# Stepwise mutation of a nanobody against an ABC transporter

The target was an ABC transporter from Bacillota, possibly a single domain of it.

Target sequence: MSASCIYQLAEVCYRYQAAKSALDSVDLTVQAGEKIVLLGPNGSGKSTLQKILAGLIFATAGTVSAFGVNLTAAAMRDKSFAAVFRQKIGFVFQNSDVQIFCTSVLDEIMFGPLAMGLSFPEAKKRAEELLEYTGIRPLADCPPHHLSGGEKKKVAIAAILAVNPAVLILDEPTNGLDPKSQRWVIDAISELNQRGKTIIVATHHLELLPELADRVVVFGENHRILADGRHQSILADRELLLAANLIDPRYHVHLHGQDGHVHIHKEE

Starting nanobody, numbered sequentially like the target: EVQLVESGGGLVQTGDSLRLSCAASGSNLSDLGMAWFRQAPGKQRELVARVIFENNEQYADFAKVRFTISRDTAKQTVYLQMSSLRPEDTAVYYCAVRKKSKIYWGQGTQVTVSS

A model of the two together, with the target as the first chain:
Amino acid sequence: MSASCIYQLAEVCYRYQAAKSALDSVDLTVQAGEKIVLLGPNGSGKSTLQKILAGLIFATAGTVSAFGVNLTAAAMRDKSFAAVFRQKIGFVFQNSDVQIFCTSVLDEIMFGPLAMGLSFPEAKKRAEELLEYTGIRPLADCPPHHLSGGEKKKVAIAAILAVNPAVLILDEPTNGLDPKSQRWVIDAISELNQRGKTIIVATHHLELLPELADRVVVFGENHRILADGRHQSILADRELLLAANLIDPRYHVHLHGQDGHVHIHKEE
Amino acid sequence: EVQLVESGGGLVQTGDSLRLSCAASGSNLSDLGMAWFRQAPGKQRELVARVIFENNEQYADFAKVRFTISRDTAKQTVYLQMSSLRPEDTAVYYCAVRKKSKIYWGQGTQVTVSS
Repeated sequence: MSASCIYQLAEVCYRYQAAKSALDSVDLTVQAGEKIVLLGPNGSGKSTLQKILAGLIFATAGTVSAFGVNLTAAAMRDKSFAAVFRQKIGFVFQNSDVQIFCTSVLDEIMFGPLAMGLSFPEAKKRAEELLEYTGIRPLADCPPHHLSGGEKKKVAIAAILAVNPAVLILDEPTNGLDPKSQRWVIDAISELNQRGKTIIVATHHLELLPELADRVVVFGENHRILADGRHQSILADRELLLAANLIDPRYHVHLHGQDGHVHIHKEE
Repeated sequence: EVQLVESGGGLVQTGDSLRLSCAASGSNLSDLGMAWFRQAPGKQRELVARVIFENNEQYADFAKVRFTISRDTAKQTVYLQMSSLRPEDTAVYYCAVRKKSKIYWGQGTQVTVSS
């Protein structure tokens, strides 16, 4: 494994206890600093893969290597190993309510740093910097349940960034947000990647690929990877998009202009 | 509506172990995040531990070596196993669940650790 390789998946399968297959023989290698989009229809396995990469669930077959070590249920039972691993990975769930627990926005952002052993002044300074970065400083003393979906998303992202993870895994991070909040999230992902973070975003929205993806990994309804390549090649491949159930046969997709704007329009 | 009932608190000596339980009703907890908080006299309520998924456990610094959060989905119960207890751990311990935008709290169970 090269020094820059942070994930290596070989023939990975995952099967939920109800006998429902979610991944079928997935091979994937992720290098440090990549910006990857997992593209596919709902139910194709994108979220399942992300949970495996984050150590939240474990492959039922095949092997997963993360940061040079096998990522298994047995490994994660070691509290010392699990603490180190979890600090390296930031997971932003589609539903921010599942990960926000503290009684104020400030407390939610401070929790990670305090748990790492930072002093209260150090944790507070870091939290204040993140409140400024996300533009939610006026909300610092607010209970999180008073927040809009976009504000909750910013709190979740700030709390994750507070422990300085190497990898950010984001599950449908723009879904359900107003246009201004969507723009903020997209810009934040790009900036963090430019600073060296590895980004793995799951989406089914083709129009976002030029901004979110250096690399696109396409999942099919058969729970396999159908393609792995540049967004230009993926968007130009109509047969692939149809096979992945990402477009209606009555429509086609093309890139417009040299900056890669995506157009989807009905064939007449 | 979610209802939470903590139990298992009591008076113990320094160095003892204690297991707190939080029984939940009114919702399926397998889909919800759960947490333990504590509040010492005159202090603010602080997060002790939380779990979003079976293997995504997070602990406050004072707890990460000595305490373990776990759950039994069949019994709809969340546990906090506390070991090597110290007088500083004396507090009312609260179970919490987030459902949608609301946090539901139990009534609390008192833990008192004597020298």

All structures and binding effects reported here were computed, and none was measured.

## 1. Arg50Trp, Asn55Ile and Tyr59Val

With Arg50Trp, Asn55Ile and Tyr59Val in CDR2, predicted binding went down relative to the starting design, which remained the template (the best design so far). Arg50 had formed a salt bridge with target Glu108, hydrogen-bonded to the Gln99 backbone and rested against Phe111. Binder Asn55 had touched target Leu56 and Phe58, and binder Tyr59 had touched Lys79. The variant had no reliable pose, and no single mutation could be blamed.

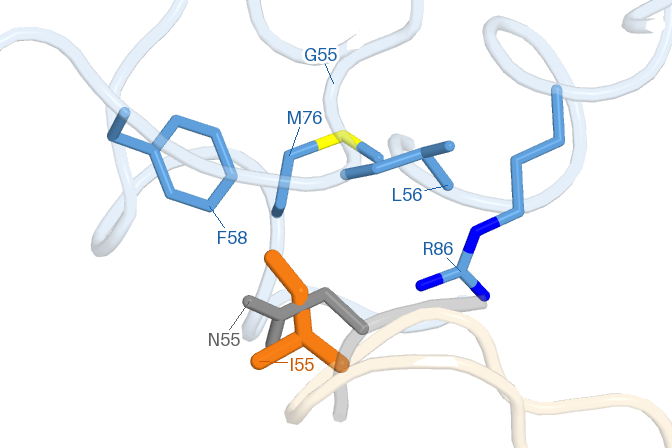
Asn55Ile near target Leu56, Phe58 and Arg86, with the old side chain gray, the new one orange and target residues blue. Throughout, dashed lines are the polar contacts of just the one model drawn; the discussion ignores those that don't recur across predictions.

## 2. Gly33Leu, Arg50Asn and Tyr59Val

In the Gly33Leu, Arg50Asn and Tyr59Val variant, the modelled bond with the target was weaker than in the template. Gly33, in CDR1, had only grazed target Phe101. Leucine added bulk there, while the other mutations shortened side chains that had reached target Glu108 and Lys79. Without a dependable pose, these effects could not be separated.

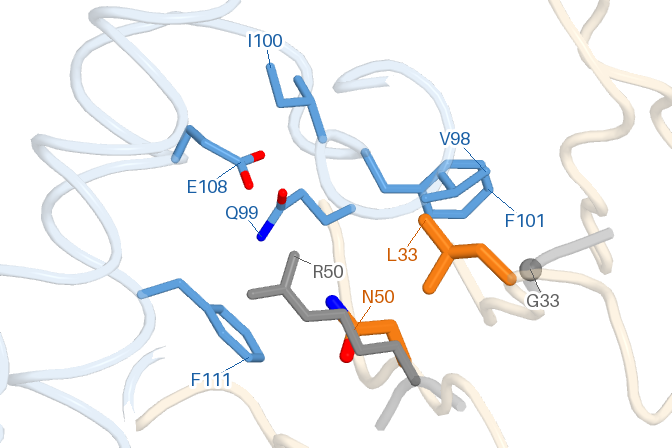
Arg50Asn and Gly33Leu near target Gln99, Phe101, Glu108 and Phe111.

## 3. Asn55Leu

Set against the template, the Asn55Leu variant was predicted to bind more weakly and could not be placed with confidence. Besides touching target Leu56 and Phe58, Asn55 had hydrogen-bonded through its backbone to Arg86. Leucine is similar in size, so the polar amide, or the loop shape it supported, may have mattered.

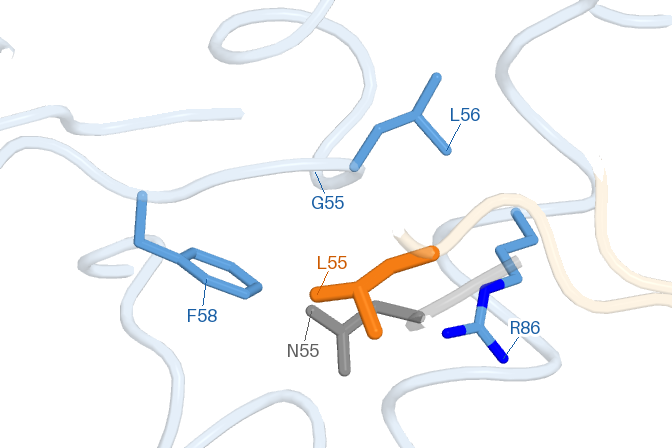
Asn55Leu near target Leu56, Phe58 and Arg86.

## 4. Asn56Leu

Asn56Leu seemed to leave predicted affinity about intact, and the template was retained. The new CDR2 leucine kept the contact with target Leu56 and also reached Phe93. This nonpolar patch apparently tolerated a hydrophobic side chain, though the added contact brought no clear benefit.

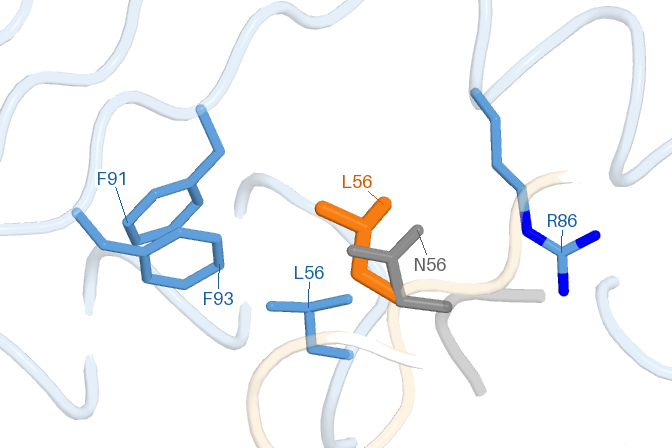
Asn56Leu near target Leu56, Arg86 and Phe93.

## 5. Asn56Lys

Under Asn56Lys, interaction with the target was predicted to be disfavoured. The original asparagine had lain against target Leu56, whereas the variant gave no trustworthy pose. A positive charge may have been poorly suited to a largely nonpolar site near target Arg86.

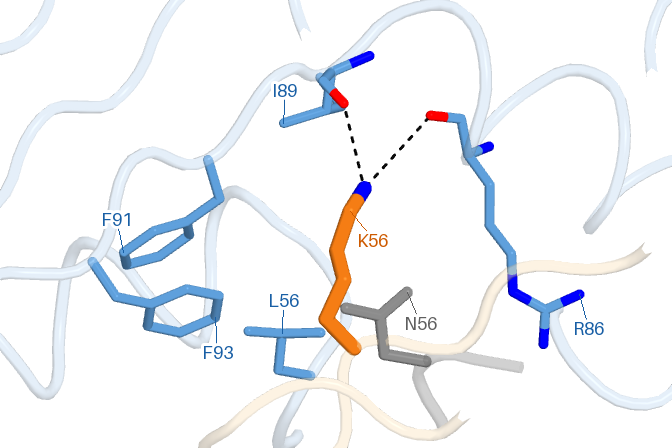
Asn56Lys near target Leu56, Arg86, Phe91 and Phe93.

## 6. Asn55Gly

With Asn55Gly, computed binding went down, and the pose was uncertain. Glycine removed the side chain that had met target Leu56 and Phe58, and probably loosened the loop. Together with the leucine result, this suggested a preference for asparagine itself.

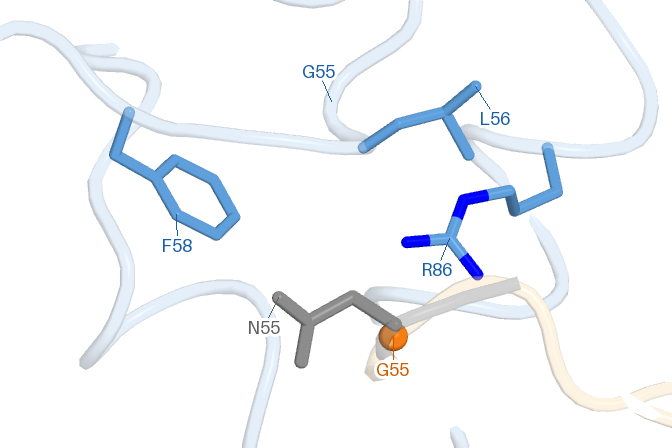
Asn55Gly near target Leu56, Phe58 and Arg86.

## 7. Arg50Ser and Ser101Lys

In the Arg50Ser and Ser101Lys variant, the predicted bond was weaker than in the template. Serine was probably too short to replace arginine against target Glu108 and Phe111. Binder Ser101, in CDR3, had sat loosely by target Asp97, His145 and Lys152, the last of which could repel a lysine. No reliable pose emerged to test either explanation.

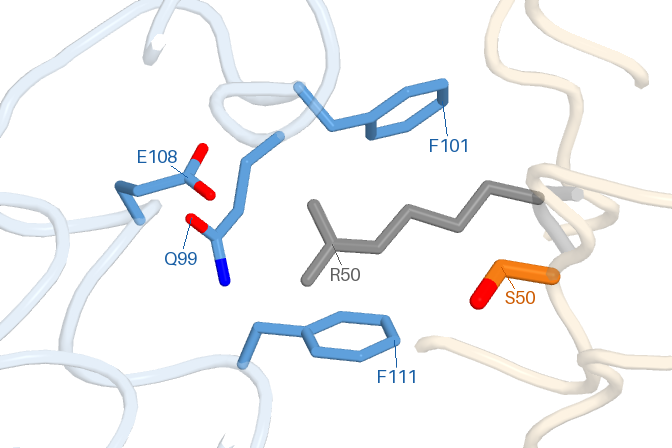
Arg50Ser near target Gln99, Phe101, Glu108 and Phe111.

## 8. Asn55Glu and Ser101Gln

Against the template, the Asn55Glu and Ser101Gln variant was expected to bind more weakly. Glutamate put a charge where asparagine had touched nonpolar target Leu56 and Phe58, and glutamine lengthened a side chain close to target Asp97. The pose was unresolved, and either mutation could have been responsible.

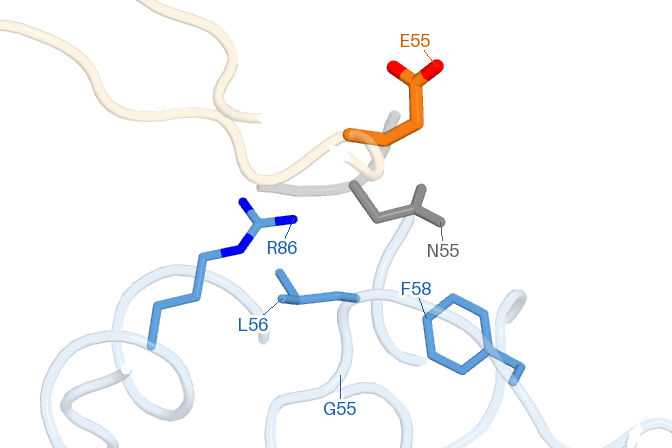
Asn55Glu, laid onto the template's pose, near target Leu56, Phe58 and Arg86.

## 9. Phe53Tyr and Arg98Asn

Phe53Tyr and Arg98Asn seemed to enhance predicted affinity greatly, and this variant became the template. In CDR2, Tyr53 kept the contact with target Lys51 and exchanged Phe93 for Leu56. In CDR3, Arg98 had lain along target Asp97, Ile100 and Phe101 and hydrogen-bonded to the Ile100 backbone. Asn98 kept that bond and added one to the Asp97 backbone.

Binder Ser101 also gained a backbone hydrogen bond to target Asp97, and binder Ile103 met His145. The shorter residue 98 may have let CDR3 settle closer, although neither mutation was tested alone.

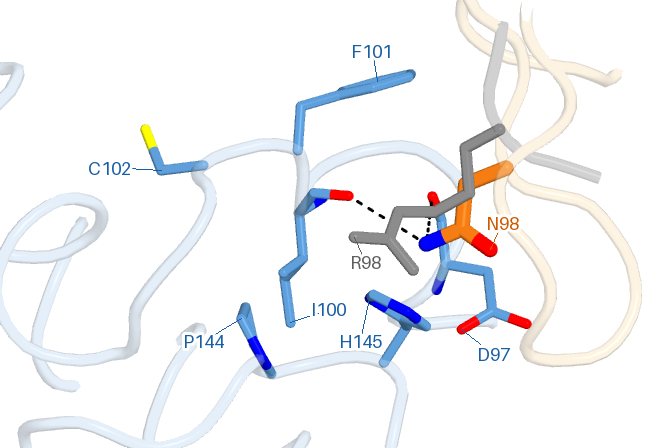
Arg98Asn near target Asp97, Ile100, Phe101 and His145.

## 10. Asn56Asp and Asn98Leu

Under Asn56Asp and Asn98Leu, modelled interaction was disfavoured relative to the new template. Binder Asp56 still touched target Leu56. Leu98 lay against target Asp97, Val98, Ile100 and Phe101, but its side chain could not form hydrogen bonds, and those to the target backbone disappeared. That loss was a plausible cause, though the new charge at position 56 may have contributed.

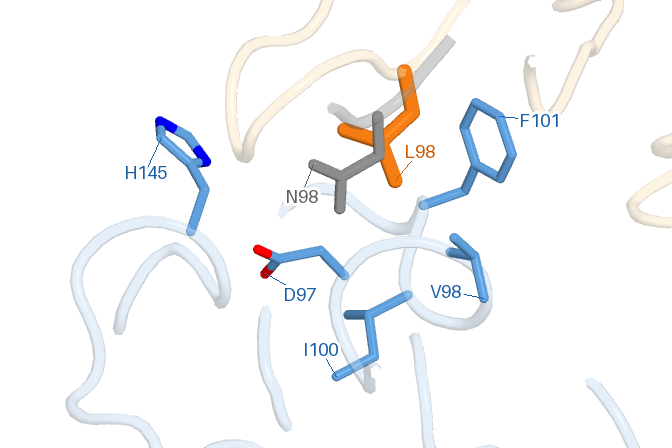
Asn98Leu near target Asp97, Val98, Ile100 and Phe101.

## 11. Ala35Ile, Asn56Tyr and Ala96Phe

With Ala35Ile, Asn56Tyr and Ala96Phe, predicted binding went down sharply, and no credible pose remained. Binder Ala35 (CDR1) had sat against target Phe101, with Ala96 (CDR3) just brushing the same ring. Enlarging both alanines may have crowded it out. The effect of tyrosine, replacing the asparagine beside target Leu56, could not be separated.

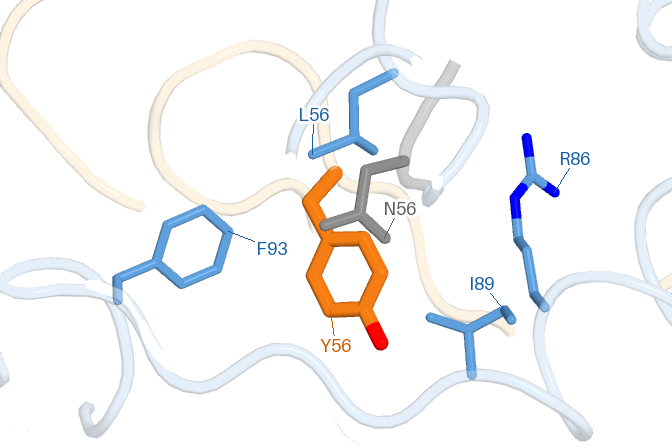
Asn56Tyr near target Leu56, Arg86 and Phe93.

## 12. Asn56Tyr and Ile103Leu

In the Asn56Tyr and Ile103Leu variant, the computed bond was stronger than in the template, which it replaced. Tyr56 stayed against target Leu56, offering it a broad ring, while CDR3 residue 103 shifted from target His145 to Phe101. Binder Glu54 also reached target Ile57, although Asn55 lost Phe58. Neither mutation could be credited alone, but tyrosine was evidently tolerated, pointing to the alanine replacements as the likelier problem in step 11.

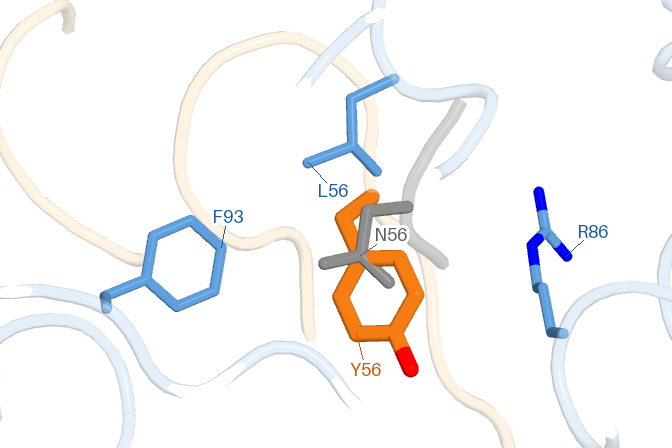
Asn56Tyr near target Leu56, Arg86 and Phe93.

## 13. Arg50Phe

Compared with the template, the Arg50Phe variant was predicted to bind more tightly and was carried forward. Phenylalanine gave up the salt bridge with target Glu108 but kept the contact with Phe101, which framework Leu47 now also touched. The salt bridge was therefore dispensable in this template. An aromatic ring probably suited the surface around target Phe101 and Phe111 better than a charged group did.

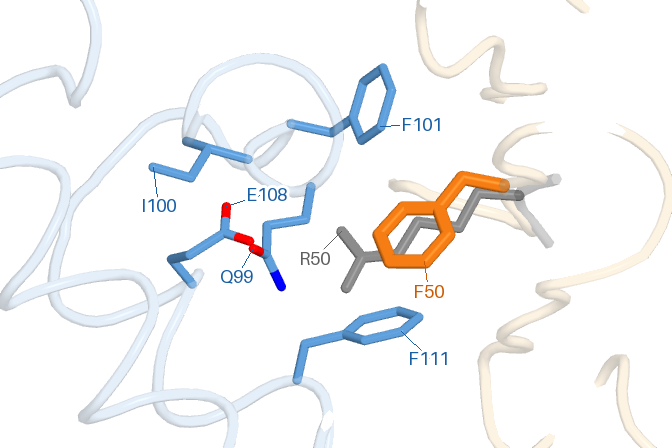
Arg50Phe near target Phe101, Glu108 and Phe111.

## 14. Leu32Ala, Met34Leu and Lys99Phe

Leu32Ala, Met34Leu and Lys99Phe seemed to enhance modelled affinity, and the variant became the template. In CDR1, residue 32 still skimmed target Val98 but no longer Asn95, and residue 34 remained at the edge of Phe101. In CDR3, Phe99 made marginal contact with target Asp97, where lysine had had no steady partner. These faint contacts did not explain the gain.

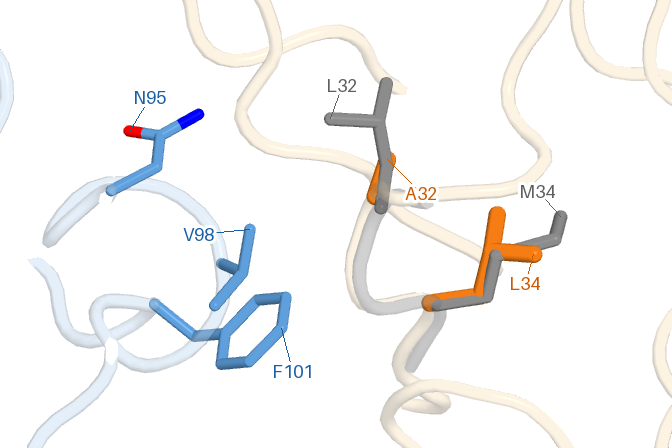
Leu32Ala and Met34Leu near target Asn95, Val98 and Phe101.

## 15. Phe50Leu and Tyr56Leu

Under Phe50Leu and Tyr56Leu, interaction was predicted to be strongly disfavoured. In the template, Phe50 touched both target Phe101 and Phe111, whereas Leu50 reached only Phe101. Leucine at binder position 56 kept the tyrosine's contacts with target Leu56 and Phe93. Binder Ser101 also lost its hydrogen bond to target Lys152. Reduced aromatic surface was a plausible cause, with the more visible loss at position 50.

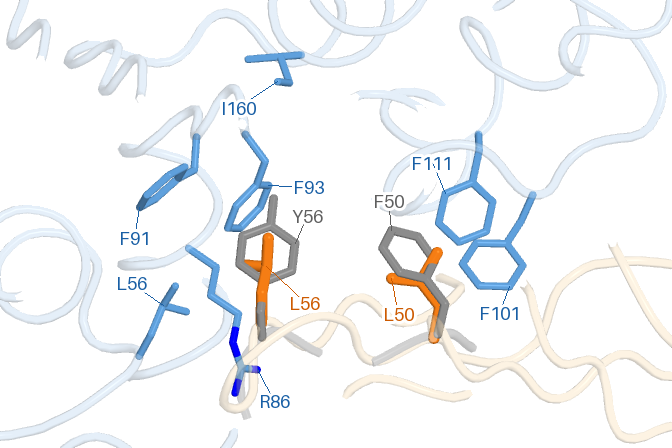
Tyr56Leu and Phe50Leu near target Leu56, Phe93, Phe101 and Phe111.

## 16. Tyr53Gln, Asn98Lys and Ser101Tyr

With Tyr53Gln, Asn98Lys and Ser101Tyr, expected binding fell steeply. Gln53 touched target Phe93 but lost the ring's contacts with Lys51 and Leu56. Binder Tyr101 rested on target Asp97 without the serine's hydrogen bonds to Asp97 and Lys152. Lys98 preserved the bonds to the target backbone and added a salt bridge with Asp97, which evidently did not rescue the combination.

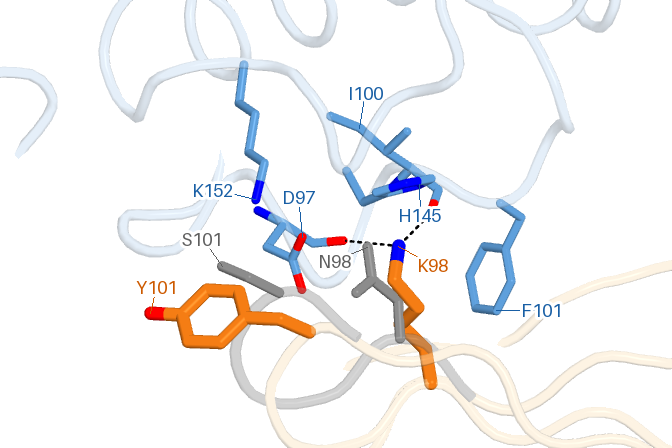
Asn98Lys and Ser101Tyr near target Asp97, Ile100 and Lys152.

## 17. Leu34Pro, Tyr56His and Leu103Phe

In the Leu34Pro, Tyr56His and Leu103Phe variant, the predicted bond was far weaker than in the template. His56 kept target Leu56 but traded Phe93 for Arg86, while Phe103 touched target Phe101 as well as His145. Pro34 remained peripheral, yet framework Phe37 lost target Phe101 and binder Asn55 lost its hydrogen bond to the Leu56 backbone. Proline may have distorted its strand, though its effect was not isolated.

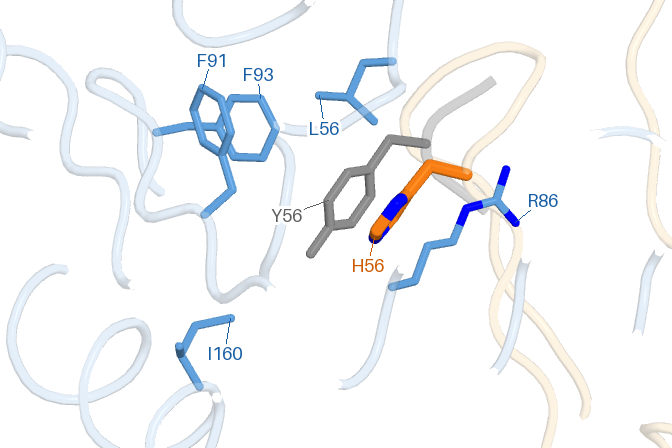
Tyr56His near target Leu56, Arg86 and Phe93.

## The best design and the target's preferences

The best design came from step 14 and carried Leu32Ala, Met34Leu, Arg50Phe, Phe53Tyr, Asn56Tyr, Arg98Asn, Lys99Phe and Ile103Leu. It had a confidently modelled interface and was predicted to bind far better than the starting nanobody.

Final sequence: EVQLVESGGGLVQTGDSLRLSCAASGSNLSDAGLAWFRQAPGKQRELVAFVIYENYEQYADFAKVRFTISRDTAKQTVYLQMSSLRPEDTAVYYCAVNFKSKLYWGQGTQVTVSS

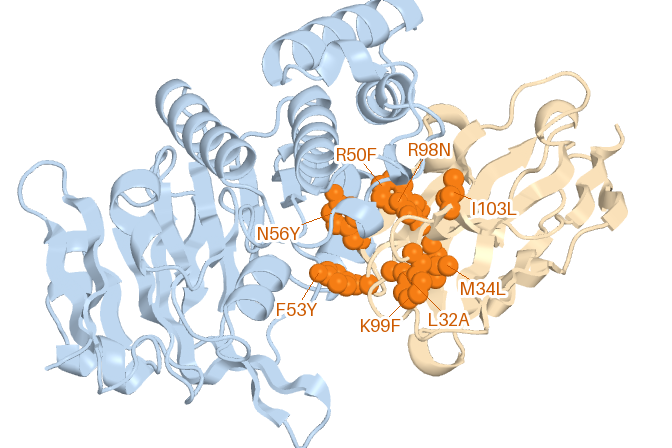
The final complex, with the target pale blue, the binder pale orange and side chains that differ from the start as orange spheres.

The predictions favoured a nonpolar surface against target Phe101 and Phe111, formed by binder Phe50 with Ala35, Phe37, Leu47 and Ala60. In CDR2, they favoured Ile52 beside target Phe93 and Val98, tyrosines at 53 and 56 against target Leu56 and Phe93, and Asn55 bonded to the Leu56 backbone. In CDR3, they favoured compact polar residues, with Asn98 bonded to the target backbone at Asp97 and Ile100 and Ser101 to Asp97 and Lys152, alongside Leu103 against target His145. Framework Lys64, Phe67 and Thr68 hydrogen-bonded to target Lys79 but were never varied.

The clearest changes to avoid, predicted to weaken binding on their own, were leucine or glycine at binder position 55 and lysine at 56. Evidence from combined mutations also argued against enlarging Ala35, Ala96 or Ser101, removing the rings at 50 and 53, placing leucine at 98 and introducing proline at 34.